# Editing a minibinder against a core-binding domain protein

The target was a core-binding (CB) domain-containing protein from an Actinomycetota bacterium.

Target sequence: MASDSSIEIFLSHLSVERGMSKNTLQSYRRDLHSFQEFLSLRNRSISSAETADVEAFISSLKDGELKPSSIARTVVAIRILHVK

Starting binder sequence: MSLLQLEIKALKESAGSEEDLIKKLIASALGYDPDGEEESEALYEELKGKTYEGKTAEEIAEAMEEAESDEEAEEALEALLELADQ

Here is the predicted structure of the unmutated complex.
Amino acid sequence: MASDSSIEIFLSHLSVERGMSKNTLQSYRRDLHSFQEFLSLRNRSISSAETADVEAFISSLKDGELKPSSIARTVVAIRILHVK
Amino acid sequence: MSLLQLEIKALKESAGSEEDLIKKLIASALGYDPDGEEESEALYEELKGKTYEGKTAEEIAEAMEEAESDEEAEEALEALLELADQ
């Protein structure tokens, strides 16, 4: 039940700390919601996601013929969300 | 494979030239949309003339592209972050 709020909390912090444009934040929002939807089909959440889940998601995007640049942007959003 | 290496691989597949790839690597490493031209242009102007351990942002990004291990890629990422933080 907190999945949407987790993404919005993250984006809010990114906006404040990095000063990112609304266009960038909107793109990241779309990317992260797609990732979250994919994870829910695998009975996972953003907090329980593992690298293998990310690899599977990227493969699904390639199978769906998403442009390489959009795939790259999506991976950036996921990395920043899961900052080590 | 780490998330950073997955990111680098995806950028290699998306870039139309070596110059384009280097710019995308710099933007993405610092958390910017690699296709965000306006934001990236301001970023590149800010980094112009800066060096970290004798290397420009472009030279550090070249090392990231050539990285053969997670450790090498992470070192390049940290160097870019340090450069941007100057």

All structures and effects on binding described here were computed predictions, and none was measured.

## Trial 1: Proline in place of Met1, alanine in place of Asp35

Both edits fell in binder loops. Met1 had grazed the target's Thr51 and Glu55, and Asp35 had hydrogen-bonded to the target's Ser69. Predicted affinity improved, and both edits were carried forward.

Pro1 rested against target Glu55, while Ala35 only brushed Ser69. A more rigid N-terminus may have helped, as may shedding a carboxylate that was costly to desolvate, but neither edit could be credited alone.

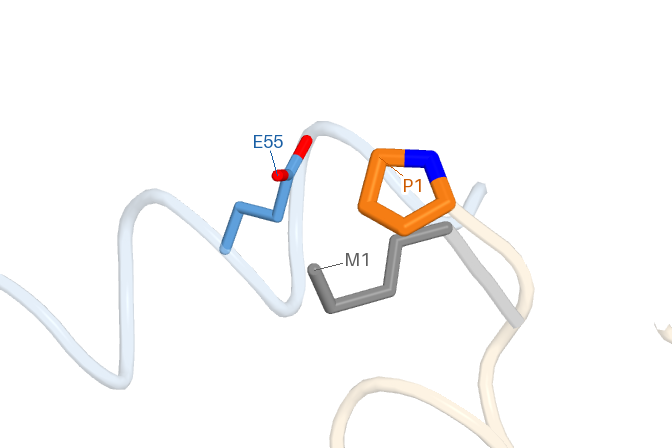
Proline in place of Met1 beside target Glu55, with the old side chain gray, the new one orange and the target's residues blue. Here and below, any dashes link polar atoms that lie close in one sampled model; some don't hold up in repeat predictions, and the text doesn't count them.

## Trial 2: Proline in place of Asp33

The binder's loop residue Asp33 had lain against target Arg73 and made a backbone hydrogen bond to target Tyr28. With proline there, the modelled hold on the target was stronger, and this became the best design so far.

Pro33 settled against target Thr24, although binder Leu11 lost its packing with target Ala72 and binder Gly31 its backbone bond to Tyr28. Proline restricts the backbone, so a loop with less freedom to lose on binding may have outweighed those losses.

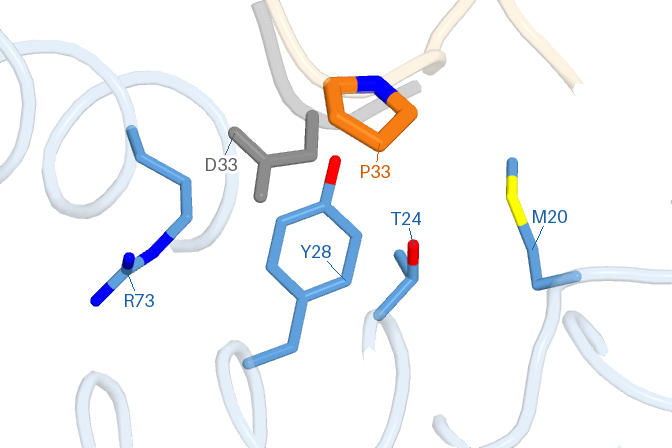
Proline in place of Asp33, with target Met20, Thr24, Tyr28 and Arg73.

## Trial 3: Asparagine in place of Glu39

Glu39, in the binder's third helix, had hydrogen-bonded to the target's Ser21 and Thr24, including the Ser21 backbone. Asparagine was predicted to leave complex formation about as favorable as before, and was not kept.

The shorter side chain found no lasting partner. Meanwhile binder Gly31 regained its bond to target Tyr28, and binder Pro33 and Pro34 met target Arg73 and Ala72, respectively. Either these contacts compensated, or the glutamate's bonds were worth little in competition with water.

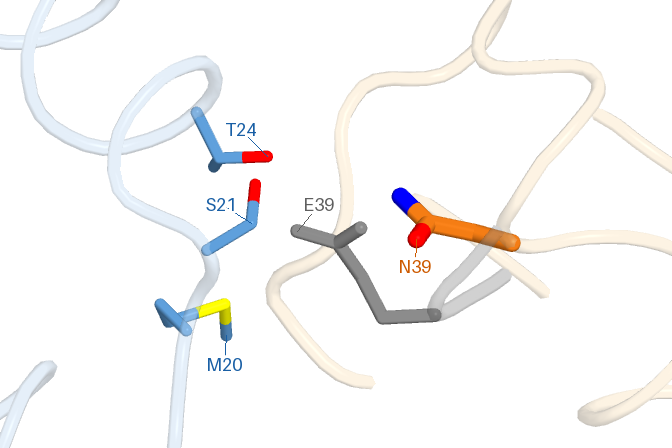
Asparagine in place of Glu39, with target Met20, Ser21 and Thr24.

## Trial 4: Methionine in place of Gly31

The binder's loop residue Gly31 had made only glancing contact with target Arg18, Met20, Tyr28 and Ile80. As modelled, methionine appeared to leave binding unaffected, so glycine stayed.

Met31 reached target Leu14 and Ile80, and binder Leu4 met target Arg79, while binder Glu7 lost contact with target Val75. The added hydrophobic contact may merely have repaid the cost of ordering a long, flexible side chain.

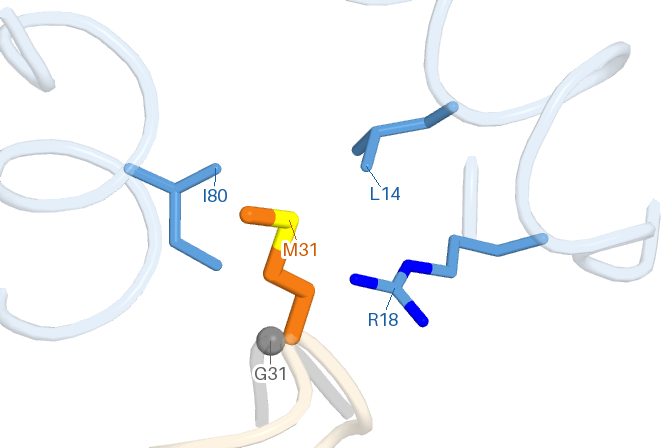
Methionine in place of Gly31, with target Leu14, Arg18 and Ile80.

## Trial 5: Valine in place of Leu11

Leu11, in the binder's first helix, by now only skimmed target Ala72. Relative to the best design so far, valine gave a better predicted binder, and it was carried forward.

Val11 touched Ala72 just as lightly, and the differences lay elsewhere. Binder Ala29 and Gly31 gained backbone hydrogen bonds to target Arg79 and Tyr28, respectively, and binder Tyr32 came against target Arg18, while binder Ser28 left target Val76. The smaller side chain perhaps let the second helix and its following loop seat more favorably.

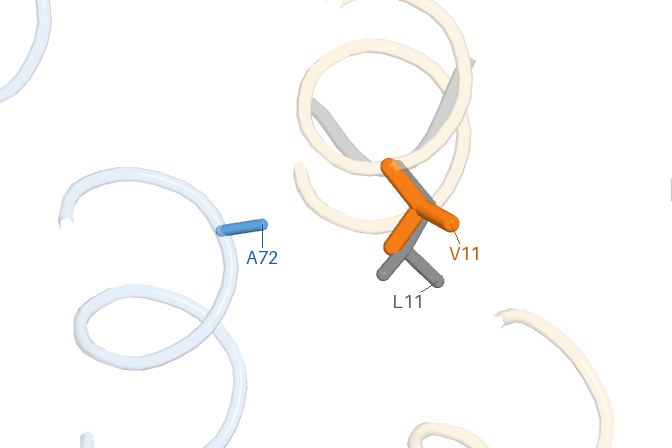
Valine in place of Leu11, with target Ala72.

## Trial 6: Methionine in place of Gln5

Gln5 sat in the binder's first helix without any persistent contact with the target. With methionine, predicted affinity was maintained, and the edit was dropped.

Met5 did not engage the target either, which probably explained the result. Its neighbor Leu4 picked up a contact with target Arg79, to no evident benefit.

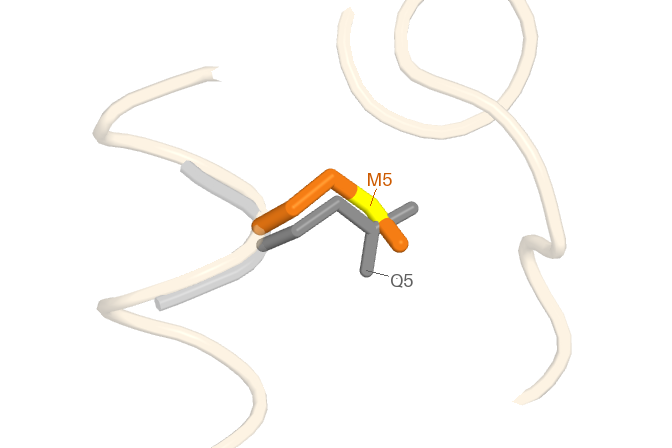
Methionine in place of Gln5, with no target residue near enough to draw.

## Trial 7: Asparagine in place of Glu66

Glu66, in the binder's fourth helix, had no regular partner on the target. In the asparagine variant the computed hold was essentially unchanged, and glutamate stayed.

Asn66 likewise remained out of the interface, suggesting that this charge mattered little to the target.

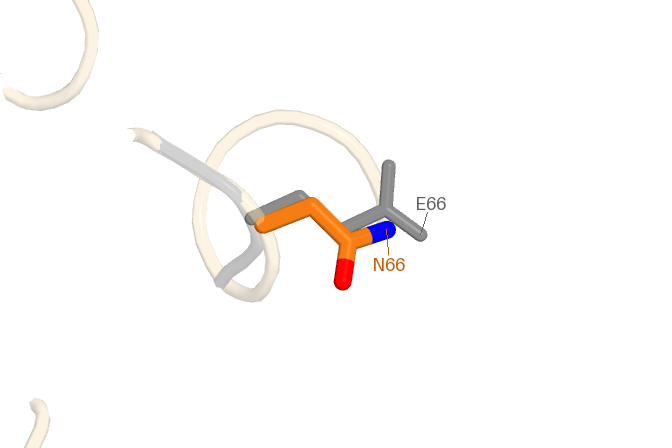
Asparagine in place of Glu66, with no target residue close enough to show.

## Trial 8: Valine in place of Ser40, isoleucine in place of Leu81

Neither Ser40, in the binder's third helix, nor Leu81, in its fifth, had consistently touched the target. The pair was predicted to leave complex formation unaffected and was not adopted.

Both new side chains stayed clear of the interface, but binder Glu39 lost its hydrogen bonds to target Ser21 and Thr24. This was another hint that those bonds were dispensable.

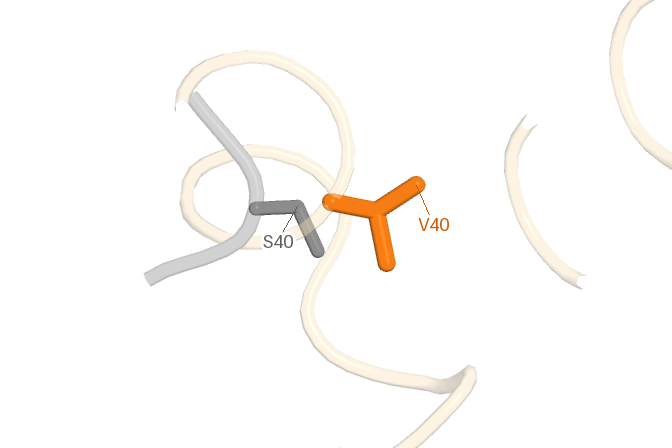
Valine in place of Ser40, with no target residue within drawing range.

## Trial 9: Proline in place of Ser14

Ser14, in the binder's first helix, had nestled against target Pro68 and Ser69. When modelled, proline appeared to impair binding severely, and it was rejected.

The binder could no longer be placed reliably, so there were no new contacts to interpret. Proline lacks the amide hydrogen that helical bonding requires, and it plausibly distorted the helix just where it met the target.

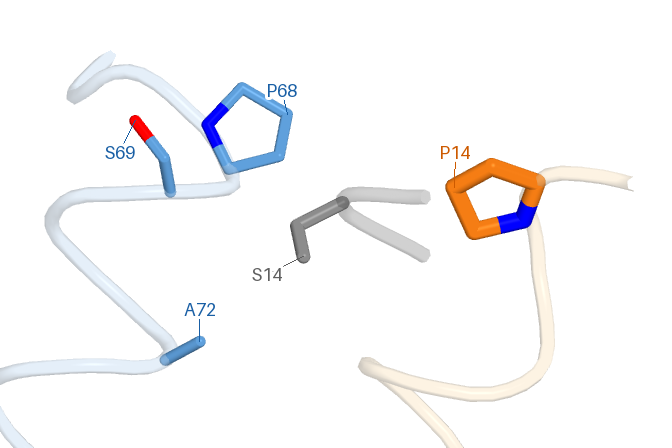
Proline in place of Ser14, laid onto the earlier design's pose, with target Pro68, Ser69 and Ala72.

## Trial 10: Glutamate in place of Ala10

Ala10, a turn earlier in the same binder helix, had sat against target Ala72. Glutamate made a far poorer predicted binder than the best design so far, and alanine stayed.

No trustworthy arrangement of the complex emerged. A long, charged side chain probably could not fit where a methyl group had met a largely nonpolar surface.

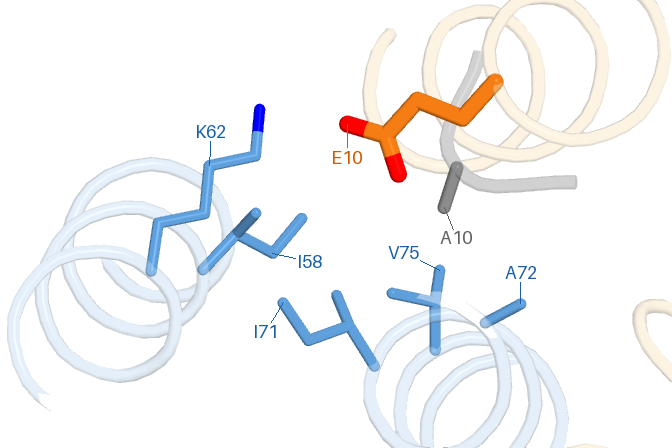
Glutamate in place of Ala10, laid onto the earlier design's pose, with target Ile58, Lys62, Ile71, Ala72 and Val75.

## Trial 11: Alanine in place of Ser14, lysine in place of Glu38

Binder Ser14 had contacted target Pro68 and Ser69, whereas Glu38, in the binder's third helix, had no stable target contact. Computed affinity stayed about level, and neither edit was kept.

Ala14 preserved the serine's packing, Lys38 found no partner, and binder Glu39 lost its bond to the target's Ser21 backbone. Unless the edits offset each other, position 14 seemed to need no hydroxyl, only a small residue compatible with a helix.

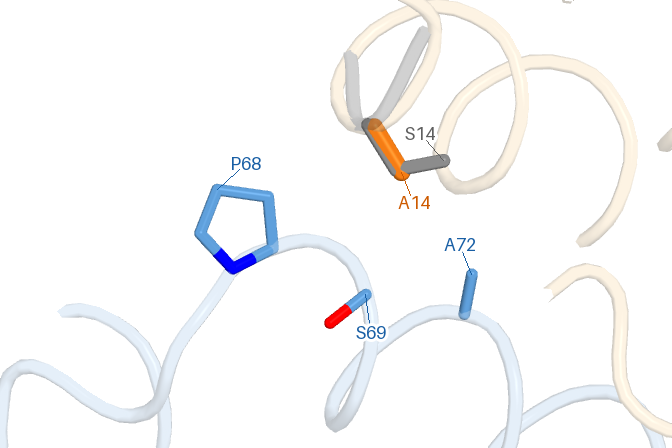
Alanine in place of Ser14, with target Pro68, Ser69 and Ala72.

## Trial 12: Asparagine in place of Glu39, with Val11 present

This edit recurred on a binder that now carried Val11, with Glu39 still bonded to target Ser21 and Thr24. The predicted hold on the target was again unchanged, and glutamate remained.

Asn39 gave up those bonds, and this time no contacts appeared elsewhere. That favored the view that the bonds contributed little.

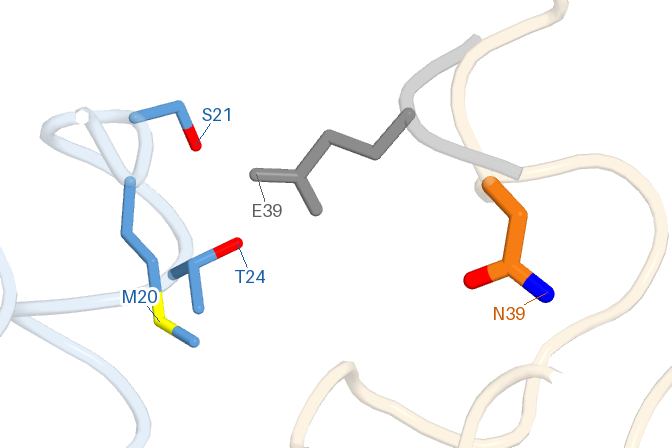
Asparagine in place of Glu39, beside target Met20, Ser21 and Thr24.

## Trial 13: Serine in place of Ala10

This edit added just a hydroxyl to the binder methyl group that had rested against target Ala72. It was predicted to disfavor complex formation strongly, and was discarded.

As with glutamate, the binder's placement became uncertain. The site seemed intolerant of even a little extra bulk or polarity, though serine's weaker preference for helices may have contributed.

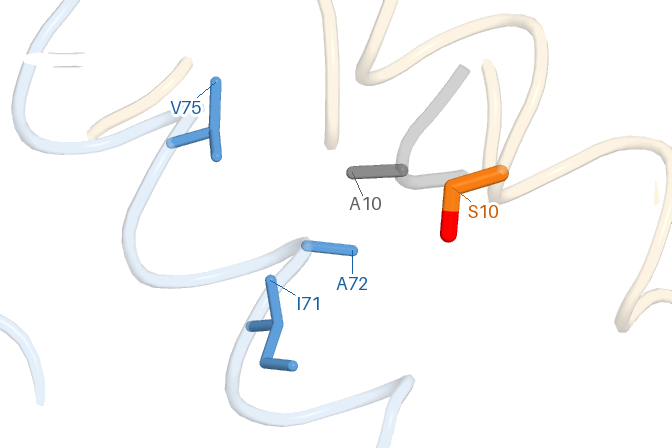
Serine in place of Ala10, laid onto the earlier design's pose, with target Ile71, Ala72 and Val75.

## Trial 14: Glutamate in place of Leu3

Leu3, early in the binder's first helix, had been tucked against target Val54, Ile78 and Arg79. In the model, glutamate appeared to impair binding greatly, so leucine stayed.

The prediction gave no dependable binding geometry. Although Arg79 offered a possible salt bridge, losing hydrophobic packing and putting a carboxylate beside valine and isoleucine probably cost much more.

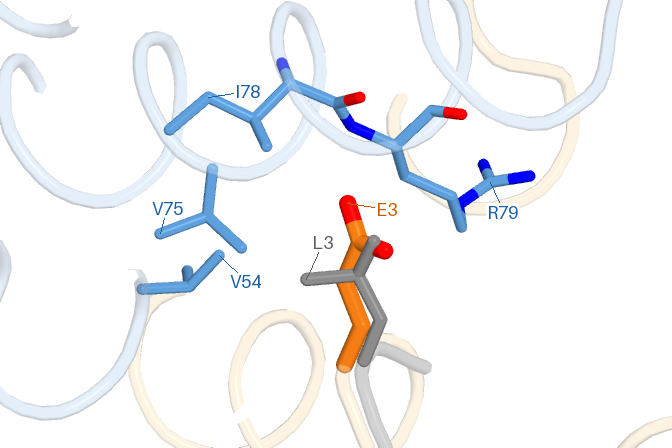
Glutamate in place of Leu3, laid onto the earlier design's pose, with target Val54, Val75, Ile78 and Arg79.

## Trial 15: Alanine in place of Glu13, asparagine in place of Ser28

Glu13, in the binder's first helix, had formed a salt bridge with target Lys62, and Ser28, in its second, a backbone hydrogen bond to target Arg79. Against the best design so far, the pair gave a much poorer predicted binder and was rejected.

Ala13 merely grazed target Pro68, while Asn28 kept the backbone bond and pressed against target Val76. Binder Leu3 and Glu7 lost target Ile78 and Val75, respectively, binder Leu4 gained Arg79, and binder Lys9 moved away from the like charge of Lys62. The missing salt bridge or the bulkier Asn28 could have unseated the first helix, but their effects could not be separated.

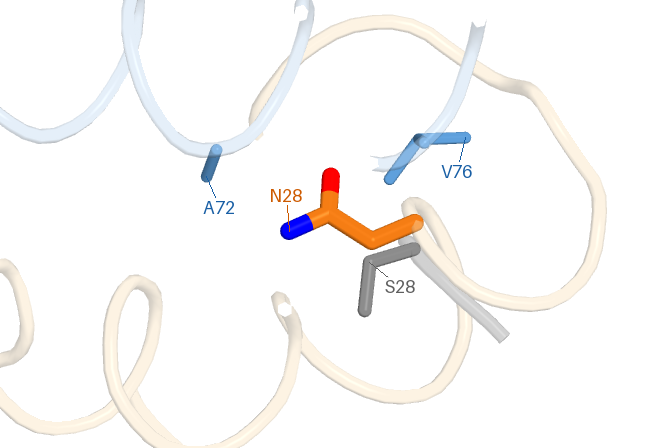
Asparagine in place of Ser28, with target Ala72 and Val76.

## Trial 16: Aspartate in place of Pro33, glutamate in place of Ala35

In the binder loop, Pro33 now lay against target Thr24, Tyr28 and Arg73, while Ala35 made no sustained contact. Predicted affinity worsened sharply, and neither edit was kept.

Asp33 contacted Arg73 and made a backbone bond to Tyr28, and Glu35 met target Ser69. However, binder Pro34 lost target Ala72 and Arg73, and binder Leu3 lost target Ile78. Undoing the proline of trial 2 probably loosened the loop, though Glu35 may have shared the blame.

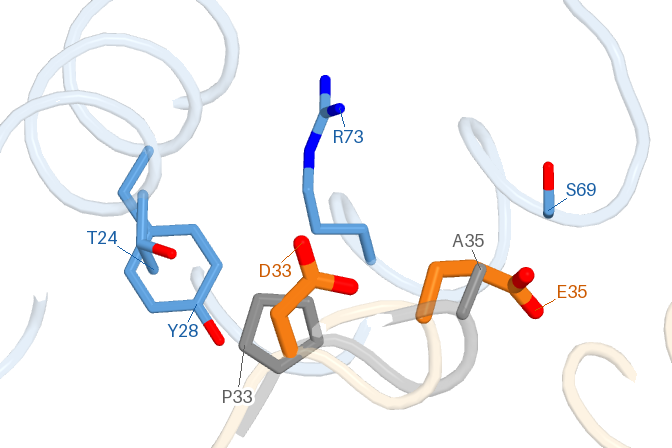
Aspartate in place of Pro33 and glutamate in place of Ala35, with target Thr24, Tyr28, Ser69 and Arg73.

## Trial 17: Glutamine in place of Glu39

Glutamine kept the length but removed the charge of binder Glu39, which had bonded to target Ser21 and Thr24. Complex formation was predicted to be unaffected, and the edit was not adopted.

Gln39 held no lasting contact with the target. As with asparagine, the bonds seemed to require glutamate yet add little.

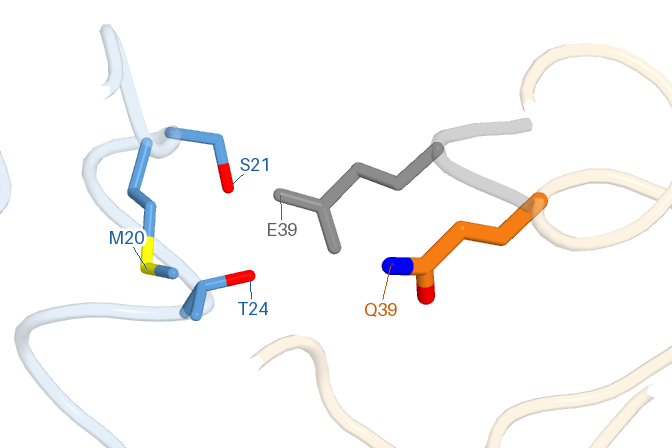
Glutamine in place of Glu39, with target Met20, Ser21 and Thr24.

## The design with Pro1, Val11, Pro33 and Ala35

The best design overall came from trial 5 and included the edits of trials 1 and 2. It was predicted to bind far better than the starting design, with a confidently modelled interface.

Final binder sequence: PSLLQLEIKAVKESAGSEEDLIKKLIASALGYPPAGEEESEALYEELKGKTYEGKTAEEIAEAMEEAESDEEAEEALEALLELADQ

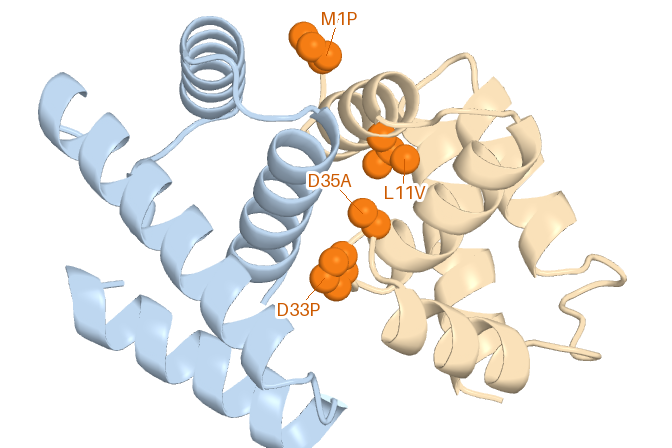
The whole final complex, with the target pale blue, the binder pale orange and the side chains that differ from the start as orange spheres.

## What this target wanted from a binder

The predictions favored a closely fitted first helix, with hydrophobic Leu3 against target Val54, Ile78 and Arg79, tiny Ala10 against target Ala72, and serine or alanine at position 14. Binder Leu6 lay against target Val54, Glu55 and Ile58, and binder Glu7 and Glu13 formed salt bridges with target Arg79 and Lys62, respectively, although none of these was tested alone. At binder position 11, valine was preferred to leucine, apparently indirectly.

The favored design also held target Arg79, Arg18 and Tyr28 through backbone hydrogen bonds from binder residues 28 to 31. Next to them, binder Tyr32 covered target Arg18 and Met20, and the rigid binder pair Pro33 and Pro34 sat around target Arg73. The hydrogen bonds of binder Glu39 appeared optional, and edits away from the interface brought no gain.

The predictions argued against charge at binder position 3, larger or polar residues at 10, and proline at 14. They also disfavored alanine at 13 combined with asparagine at 28, and acidic residues at 33 and 35 together.